# Fitting a nanobody loop to a cupin domain

How can a flexible loop grip a surface that mixes greasy side chains with polar groups and exposed strand backbone? Nonpolar patches reward close packing, while polar groups need new partners when they lose their water. Here a nanobody faces that problem on a cupin domain from Actinomycetes. None of these binders was made or assayed, so all structures and binding effects are predictions.

Target: MGRRISGGNSLEIWRLRLPPNTSVEGVPHAPGTNEHLLVAAGRLTAGPTNDPRELAAGDLLAFAGDAPHTYRTTKTAADVTVVIASPVQT

Starting nanobody: QVQLVESGGGSAQPGGSLRLSCAVSGSIDDVLAMGWFRQAPGKQRELVARIRRRDGSINYADSVKGRFTISRDNGWNTVYLQSNSLKPEDSAVYYCNVMGELYPGHGKMHYWGQGTQVTVSS

Predicted structure:
Amino acid sequence: MGRRISGGNSLEIWRLRLPPNTSVEGVPHAPGTNEHLLVAAGRLTAGPTNDPRELAAGDLLAFAGDAPHTYRTTKTAADVTVVIASPVQT
Amino acid sequence: QVQLVESGGGSAQPGGSLRLSCAVSGSIDDVLAMGWFRQAPGKQRELVARIRRRDGSINYADSVKGRFTISRDNGWNTVYLQSNSLKPEDSAVYYCNVMGELYPGHGKMHYWGQGTQVTVSS
Repeated sequence: MGRRISGGNSLEIWRLRLPPNTSVEGVPHAPGTNEHLLVAAGRLTAGPTNDPRELAAGDLLAFAGDAPHTYRTTKTAADVTVVIASPVQT
Repeated sequence: QVQLVESGGGSAQPGGSLRLSCAVSGSIDDVLAMGWFRQAPGKQRELVARIRRRDGSINYADSVKGRFTISRDNGWNTVYLQSNSLKPEDSAVYYCNVMGELYPGHGKMHYWGQGTQVTVSS
């Protein structure tokens, strides 16, 4: 994980390797947080819990990270980069 | 790495019993809980029973309380579900589940087996 503050946001960058038959129950982040998920390899379903999208290698999904969200693999593993951009407060 | 293999599924008559087993391999030190979920056609996957590793506490779905018993061996290598007084409503694919922490404070990761079918005739 890397964290950087830029342009009024805090950025977290995570590399996540999901084995087959794995699901993630994501905790909502701070209000105004955006989450970007770049698929480096494999396939997964990801996004807001009420509207997840099918993704494959090379795809990028951006969604509101301050609501319930999920990642899910079935037959194949997935390797993803997750960027979480949260507003900086004083 | 954690690997999960279920066995013991099959067909039963109403009022019958099945014992499900899940062989768990890999490191247990990163695990928060182990248990069983099930999914019937057209329904969401639901918790059936869970044992938490930290304190050994057990939770059952209301629909199976008094009929199902979750247990494990001393080494946490095998998790069992003794399913008694089976009803047609218990028909589903049953999944072994291991729950771990994703990132500190960012959520949970669930590892699943491939599932084992339980069919209770009507």

Numbering is sequential along each chain, without antibody conventions. Every residue named below 100 is the target's, and every one above 100 is the binder's.

At the start, the binder's CDR3 loop lays Leu102, Tyr103 and Met109 across Trp14, Leu16, Leu18, Thr22 and Val24. Backbone hydrogen bonds pair His106 with Val27, Lys108 with Glu25, His110 with Ser23 and framework Trp112 with Asn21. Each variant is built from, and compared with, the best design so far, called the incumbent.

## L102R/H110R

Leu102 packs against Leu16 and Val24, and His110 hydrogen-bonds to Ser23 and Glu25. What do two arginines do here?

Result: Computed binding drops sharply, and the starting design remains the incumbent. No reliable pose emerges, so any explanation is tentative, but a charge at 102 may clash with its nonpolar surroundings.

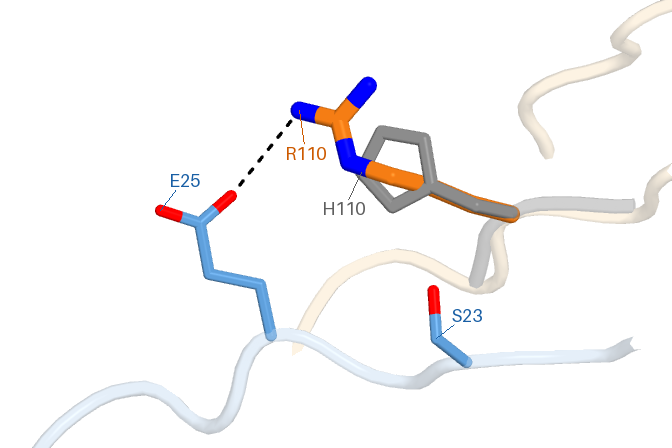
H110R beside target Ser23 and Glu25, with the old side chain gray, the new one orange and the target's residues blue. Dashes in these pictures mark polar contacts in a single prediction; the description keeps to bonds found in a majority of the models.

## L102F/P104I

Leu102 touches Leu16 and Val24, while Pro104 has no lasting contact. How do larger hydrophobic side chains fare?

Result: A predicted gain makes this the incumbent. Phe102 additionally reaches Tyr71, and Ile104 packs on Trp14 and Leu16. The added nonpolar burial probably outweighs His106's lost contacts with Glu12 and His29.

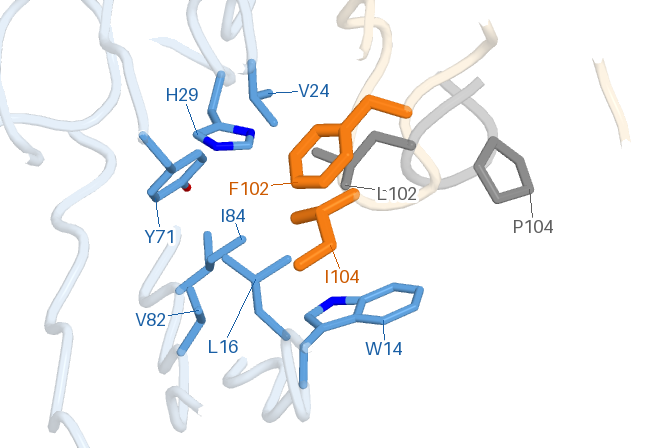
L102F/P104I near target Trp14, Leu16, Val24 and Tyr71.

## Y103P/M109I

Tyr103 now rests on Trp14 and hydrogen-bonds to Arg17's backbone, while Met109 covers Leu18, Thr22 and Val24. What follows from proline and isoleucine?

Result: Computed binding goes up, and both changes are kept. Pro103 retains Trp14, and Ile109 retains Thr22 and Val24. These reduced contacts do not explain the gain, though stiffer residues may help preshape the loop.

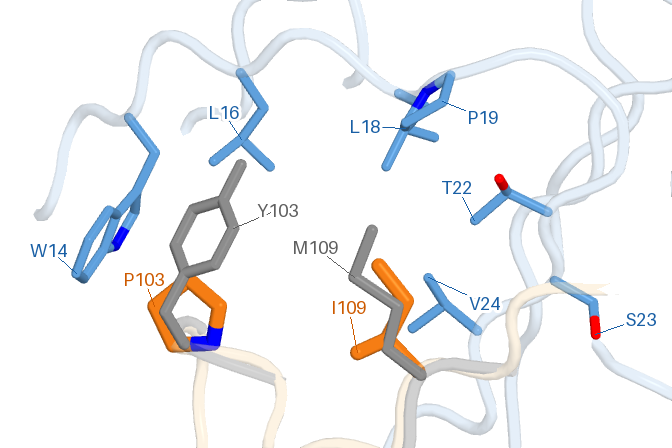
Y103P/M109I with target Trp14, Leu18, Thr22 and Val24.

## F102L/I104E/I109M

Phe102 touches Leu16, Val24 and Tyr71; Ile104 touches Trp14, Leu16 and Val82; Ile109 touches Thr22 and Val24. What if two revert and 104 becomes acidic?

Result: The variant shows a predicted loss and is dropped. Met109 adds Leu16 and His106 gains contacts, but Leu102 only grazes the surface and Glu104 merely brushes Glu12, a like charge. Weaker hydrophobic packing is the likely cost.

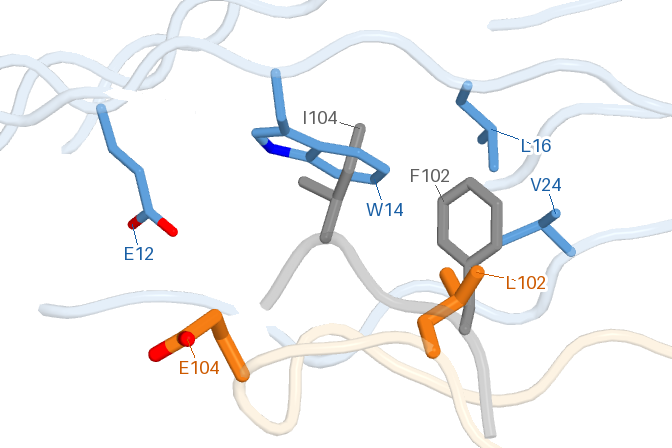
F102L/I104E near target Glu12, Trp14, Leu16 and Val24, with the old binder laid onto the new pose.

## F102N/G105L

Phe102 sits against Leu16, Val24 and Tyr71, whereas Gly105 skims Val27 and His29. What happens with a polar 102 and a hydrophobic 105?

Result: Computed binding falls steeply, so the incumbent stays. Leu105 takes over phenylalanine's partners, Asn102 hardly reaches Leu16, and Pro103 and Ile104 lose packing. Filling the patch from another position apparently displaces the loop.

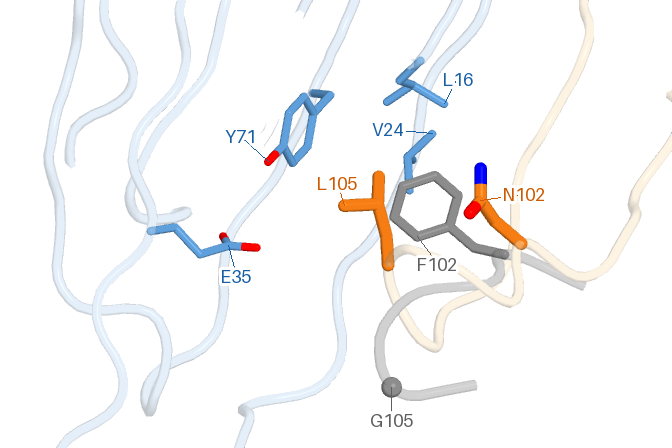
F102N/G105L near target Leu16, Val24 and Tyr71, with the old binder laid onto the new pose.

## E101R/G105P/G107Y

Glu101 makes no stable contact, Gly105 skims Val27 and His29, and Gly107 skims Glu25 and Val27. What comes of reversing the charge and replacing both glycines?

Result: Computed binding rises, and all three changes enter the incumbent. Tyr107 packs along Val24 through Val27 and against His29, His69 and Tyr71, hydrogen-bonding to His29, Glu35 and His69. Pro105 meets Trp14, while Arg101 stays unengaged. Tyrosine's ring and hydroxyl plausibly suit this mixed pocket, although its contribution is not isolated.

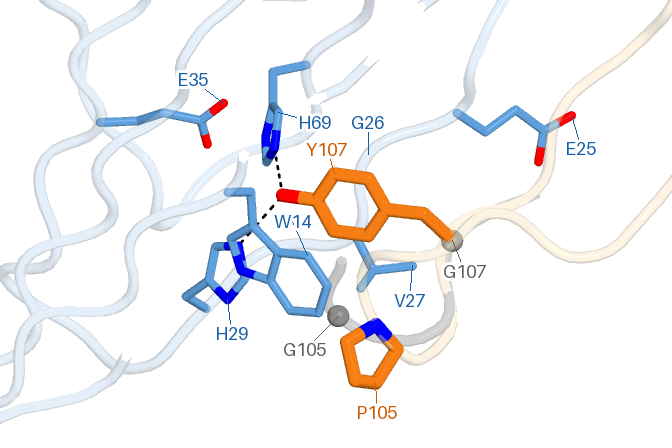
G105P/G107Y with target Trp14, Val27, His29, Glu35 and His69.

## P105A/Y107P

Pro105 leans on Trp14, and Tyr107 occupies the pocket by His29, Glu35 and His69. How do alanine and proline compare?

Result: The predicted loss is large, and neither change is kept. Ala105 barely reaches His29 and Ile84, while Pro107 packs only on Val27. Vacating the pocket and losing its hydrogen bonds probably matters.

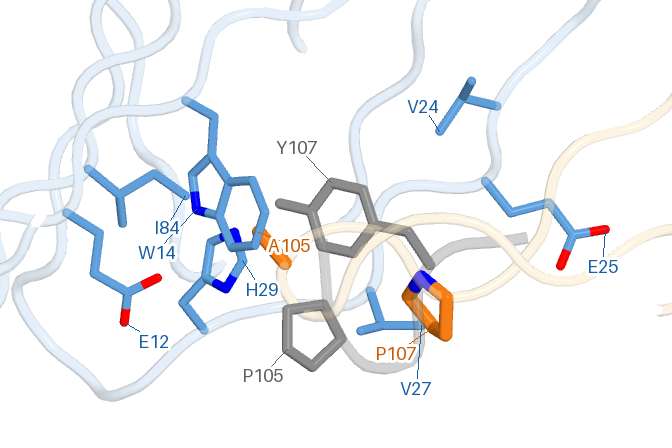
P105A/Y107P near target Trp14, Val27, His29 and Ile84.

## F102Y/I104F

Phe102 now contacts Leu16, Leu18, Val24 and Tyr71, and Ile104 contacts Trp14, Leu16 and Ile84. What do an added hydroxyl and another ring bring?

Result: Computed binding goes far down, leaving the incumbent in place. Tyr102 keeps only Leu16 and hydrogen-bonds to Arg17's backbone, and Phe104 keeps only Trp14. The hydroxyl may draw the ring out of its nonpolar seat.

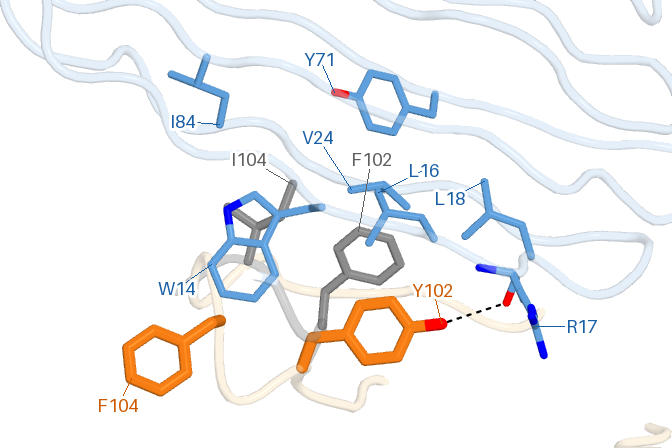
F102Y/I104F with target Trp14, Leu16, Arg17 and Val24.

## P103D/I104F/Y107S

Pro103 and Ile104 share Trp14 and Leu16, while Tyr107 fills its pocket. How does the loop respond to aspartate, phenylalanine and serine?

Result: A large predicted loss rules this variant out. Phe104 packs broadly, adding Tyr71 and Val82, but Phe102 loses Tyr71, and Asp103 and Ser107 scarcely touch the target. Extra packing at 104 seemingly cannot offset the losses around it.

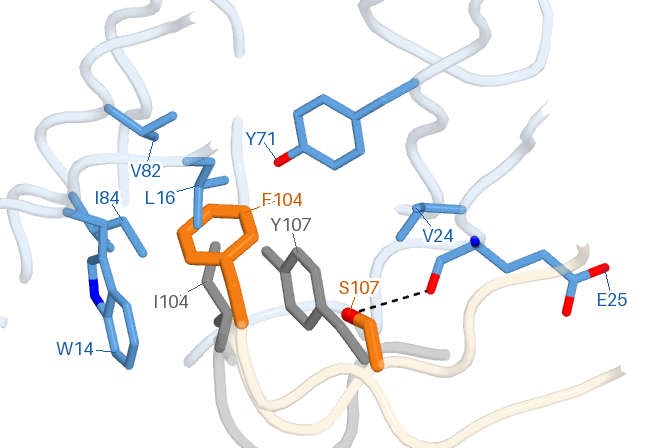
P103D/I104F/Y107S, showing positions 104 and 107 near target Trp14, Leu16, Val24 and Tyr71.

## P103F/K108W

Pro103 touches Trp14 and Leu16, and Lys108 pairs with Glu25 through the backbone. What is the effect of two aromatics?

Result: Computed binding declines sharply, and the incumbent holds. Both new residues keep the old contacts without adding any, while Phe102 loses Tyr71, Ile104 loses Ile84 and Tyr107 loses Glu25. The bulk may unsettle these neighbors.

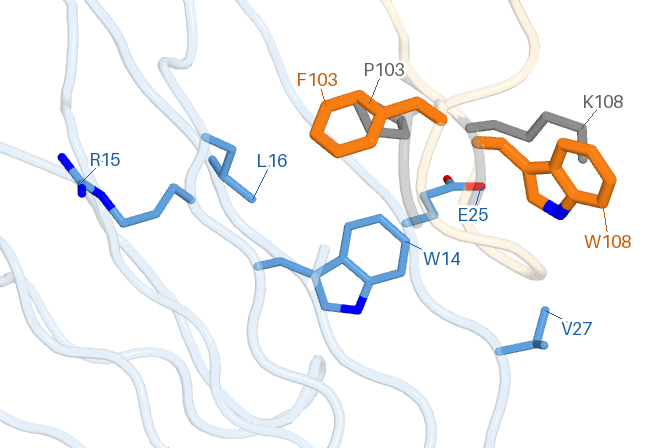
P103F/K108W beside target Trp14, Leu16 and Glu25.

## F102W/P103L

Phe102 spans Leu16, Leu18, Val24 and Tyr71, with Pro103 on Trp14 and Leu16. What if both grow but stay hydrophobic?

Result: Computed binding goes down, so both changes are discarded. Trp102 and Leu103 keep the same partners, and Tyr111 loses Thr22. The contacts offer little explanation.

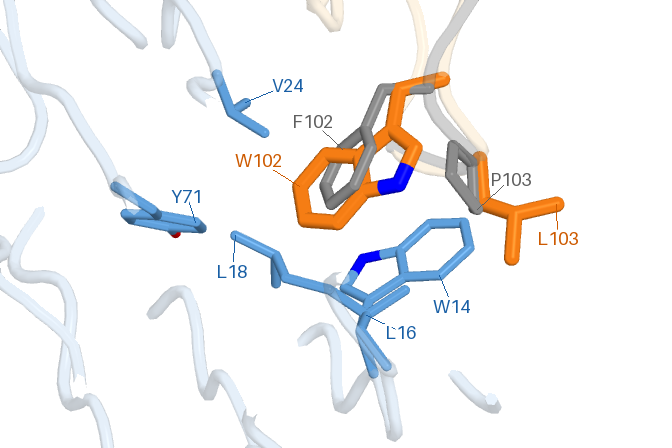
F102W/P103L with target Trp14, Leu16, Leu18, Val24 and Tyr71.

## F102L/Y107S

Phe102 and Tyr107 both pack on Val24 and Tyr71, among other partners. What happens when smaller side chains replace both rings?

Result: The incumbent stays, as the predicted loss is severe. Leu102 holds only Val24, Ser107 grazes Glu25 and Gly26, and positions 103 to 105 each lose packing. The two rings may anchor the stretch between them.

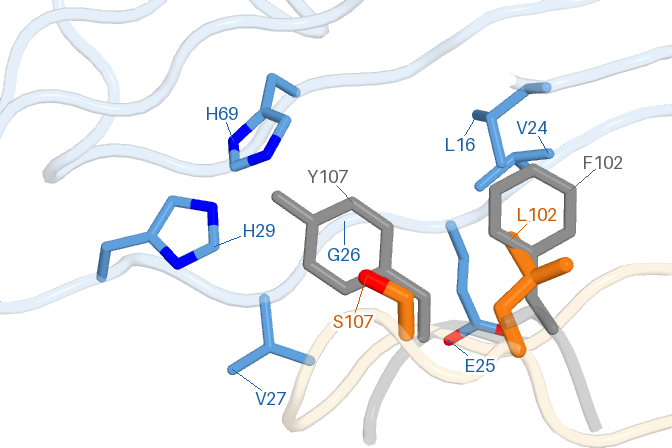
F102L/Y107S near target Leu16, Val24, His29 and His69.

## I104Y/P105Y

Ile104 touches Trp14, Leu16 and Ile84, and Pro105 touches Trp14. How does a pair of tyrosines fare?

Result: Computed binding goes down steeply, and the pair is rejected. Tyr105 hydrogen-bonds to Glu12 and packs widely, but Tyr104 shifts to Met1 and Trp14, and Phe102 loses Leu18 and Tyr71. The new contacts appear to come at the expense of the central packing.

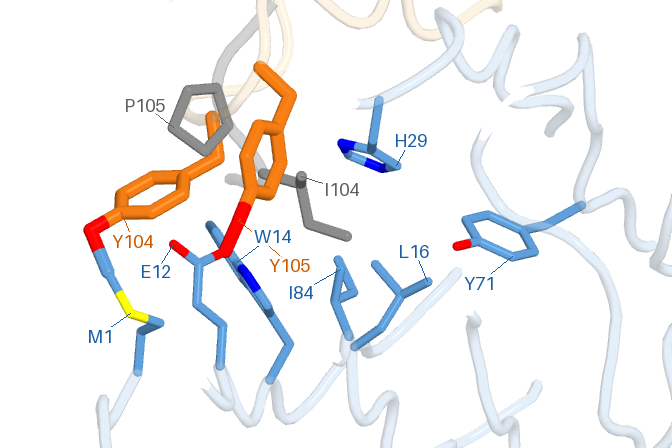
I104Y/P105Y with target Met1, Glu12, Trp14, His29 and Ile84.

## Y107S/I109V

Tyr107 hydrogen-bonds within its pocket, and Ile109 lies on Thr22 and Val24. What does shortening both do?

Result: A predicted loss leaves the incumbent unchanged. Ser107 only skims Val24 through Val27, and both Val109 and Trp112 lose Thr22. Serine has a hydroxyl but is probably too short to deliver it to tyrosine's partners.

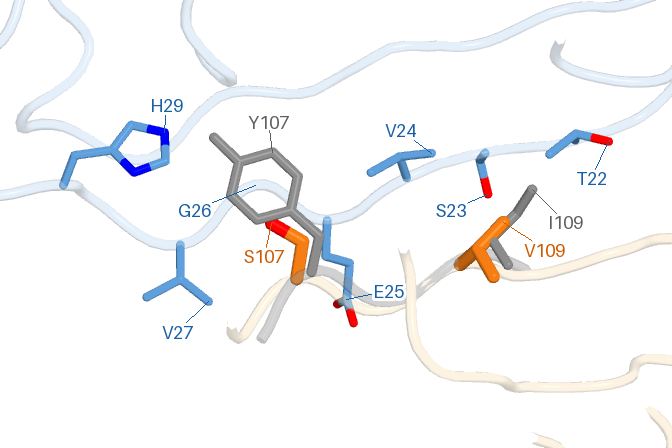
Y107S/I109V near target Thr22, Val24, Val27 and His29.

## P103D/I104V

Pro103 and Ile104 both cover Trp14 and Leu16, with Ile104 also reaching Ile84. What follows from an acid and a shorter branch?

Result: Computed binding is about level, and the incumbent is retained. Both residues still pack on Trp14 and Leu16, though Ile84 is lost. This suggests that aspartate at 103 does not by itself explain the loss with P103D/I104F/Y107S.

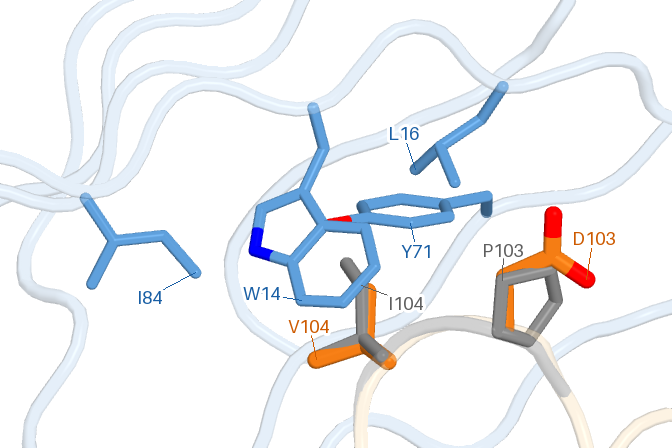
P103D/I104V beside target Trp14, Leu16 and Ile84.

## P105I/I109V

Pro105 rests on Trp14, and Ile109 on Thr22 and Val24. How do isoleucine and valine perform?

Result: The predicted loss is large, and neither change carries forward. Ile105 adds Leu16, but Val109 loses Thr22, Phe102 loses Tyr71, and Pro103 loses both partners. Proline at 105 may help hold the loop's shape.

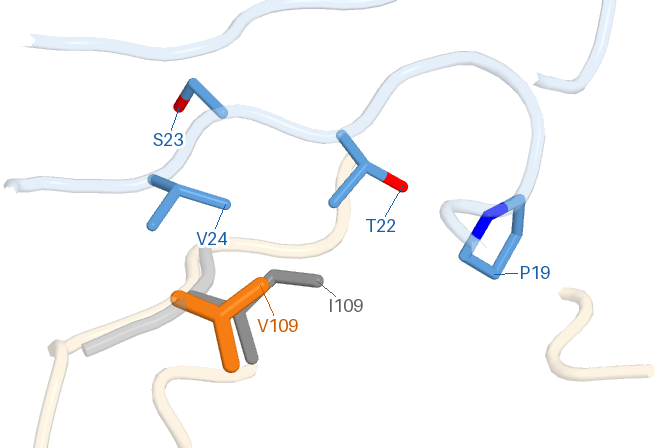
I109V near target Pro19, Thr22, Ser23 and Val24.

## What this target wants

The best design carries E101R/L102F/Y103P/P104I/G105P/G107Y/M109I. Its modelled interface is confident, and its computed binding is far above the start's.

Final nanobody: QVQLVESGGGSAQPGGSLRLSCAVSGSIDDVLAMGWFRQAPGKQRELVARIRRRDGSINYADSVKGRFTISRDNGWNTVYLQSNSLKPEDSAVYYCNVMGRFPIPHYKIHYWGQGTQVTVSS

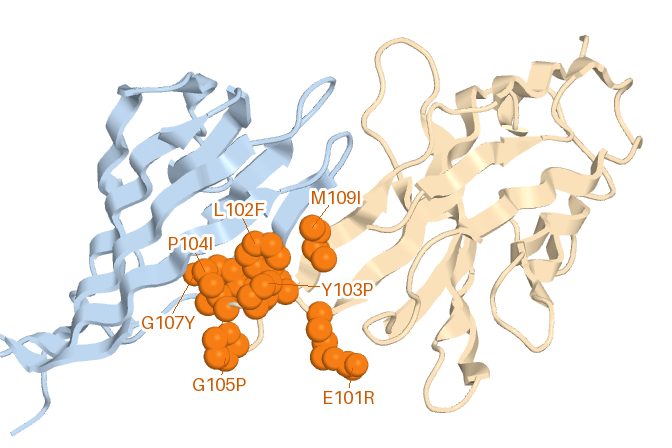
The final complex, with the target pale blue, the binder pale orange and side chains that differ from the start as orange spheres.

The predictions favor phenylalanine at 102, against Leu16, Leu18, Val24 and Tyr71, and tyrosine at 107, long enough to hydrogen-bond with His29, Glu35 and His69. Between them, they favor compact residues over Trp14 and Leu16: proline or perhaps aspartate at 103, isoleucine or valine at 104, and proline at 105. Isoleucine at 109 covers Thr22 and Val24, while 108, 110 and 112 maintain backbone pairing with the target's Glu25, Ser23 and Asn21.

The predictions disfavor variants with polar or smaller residues at 102, short ones at 107, or added bulk at 103 to 105. Because changes always came in groups, these preferences are inferences, but new contacts repeatedly accompany predicted losses when the packing around Phe102 and Tyr107 is disturbed.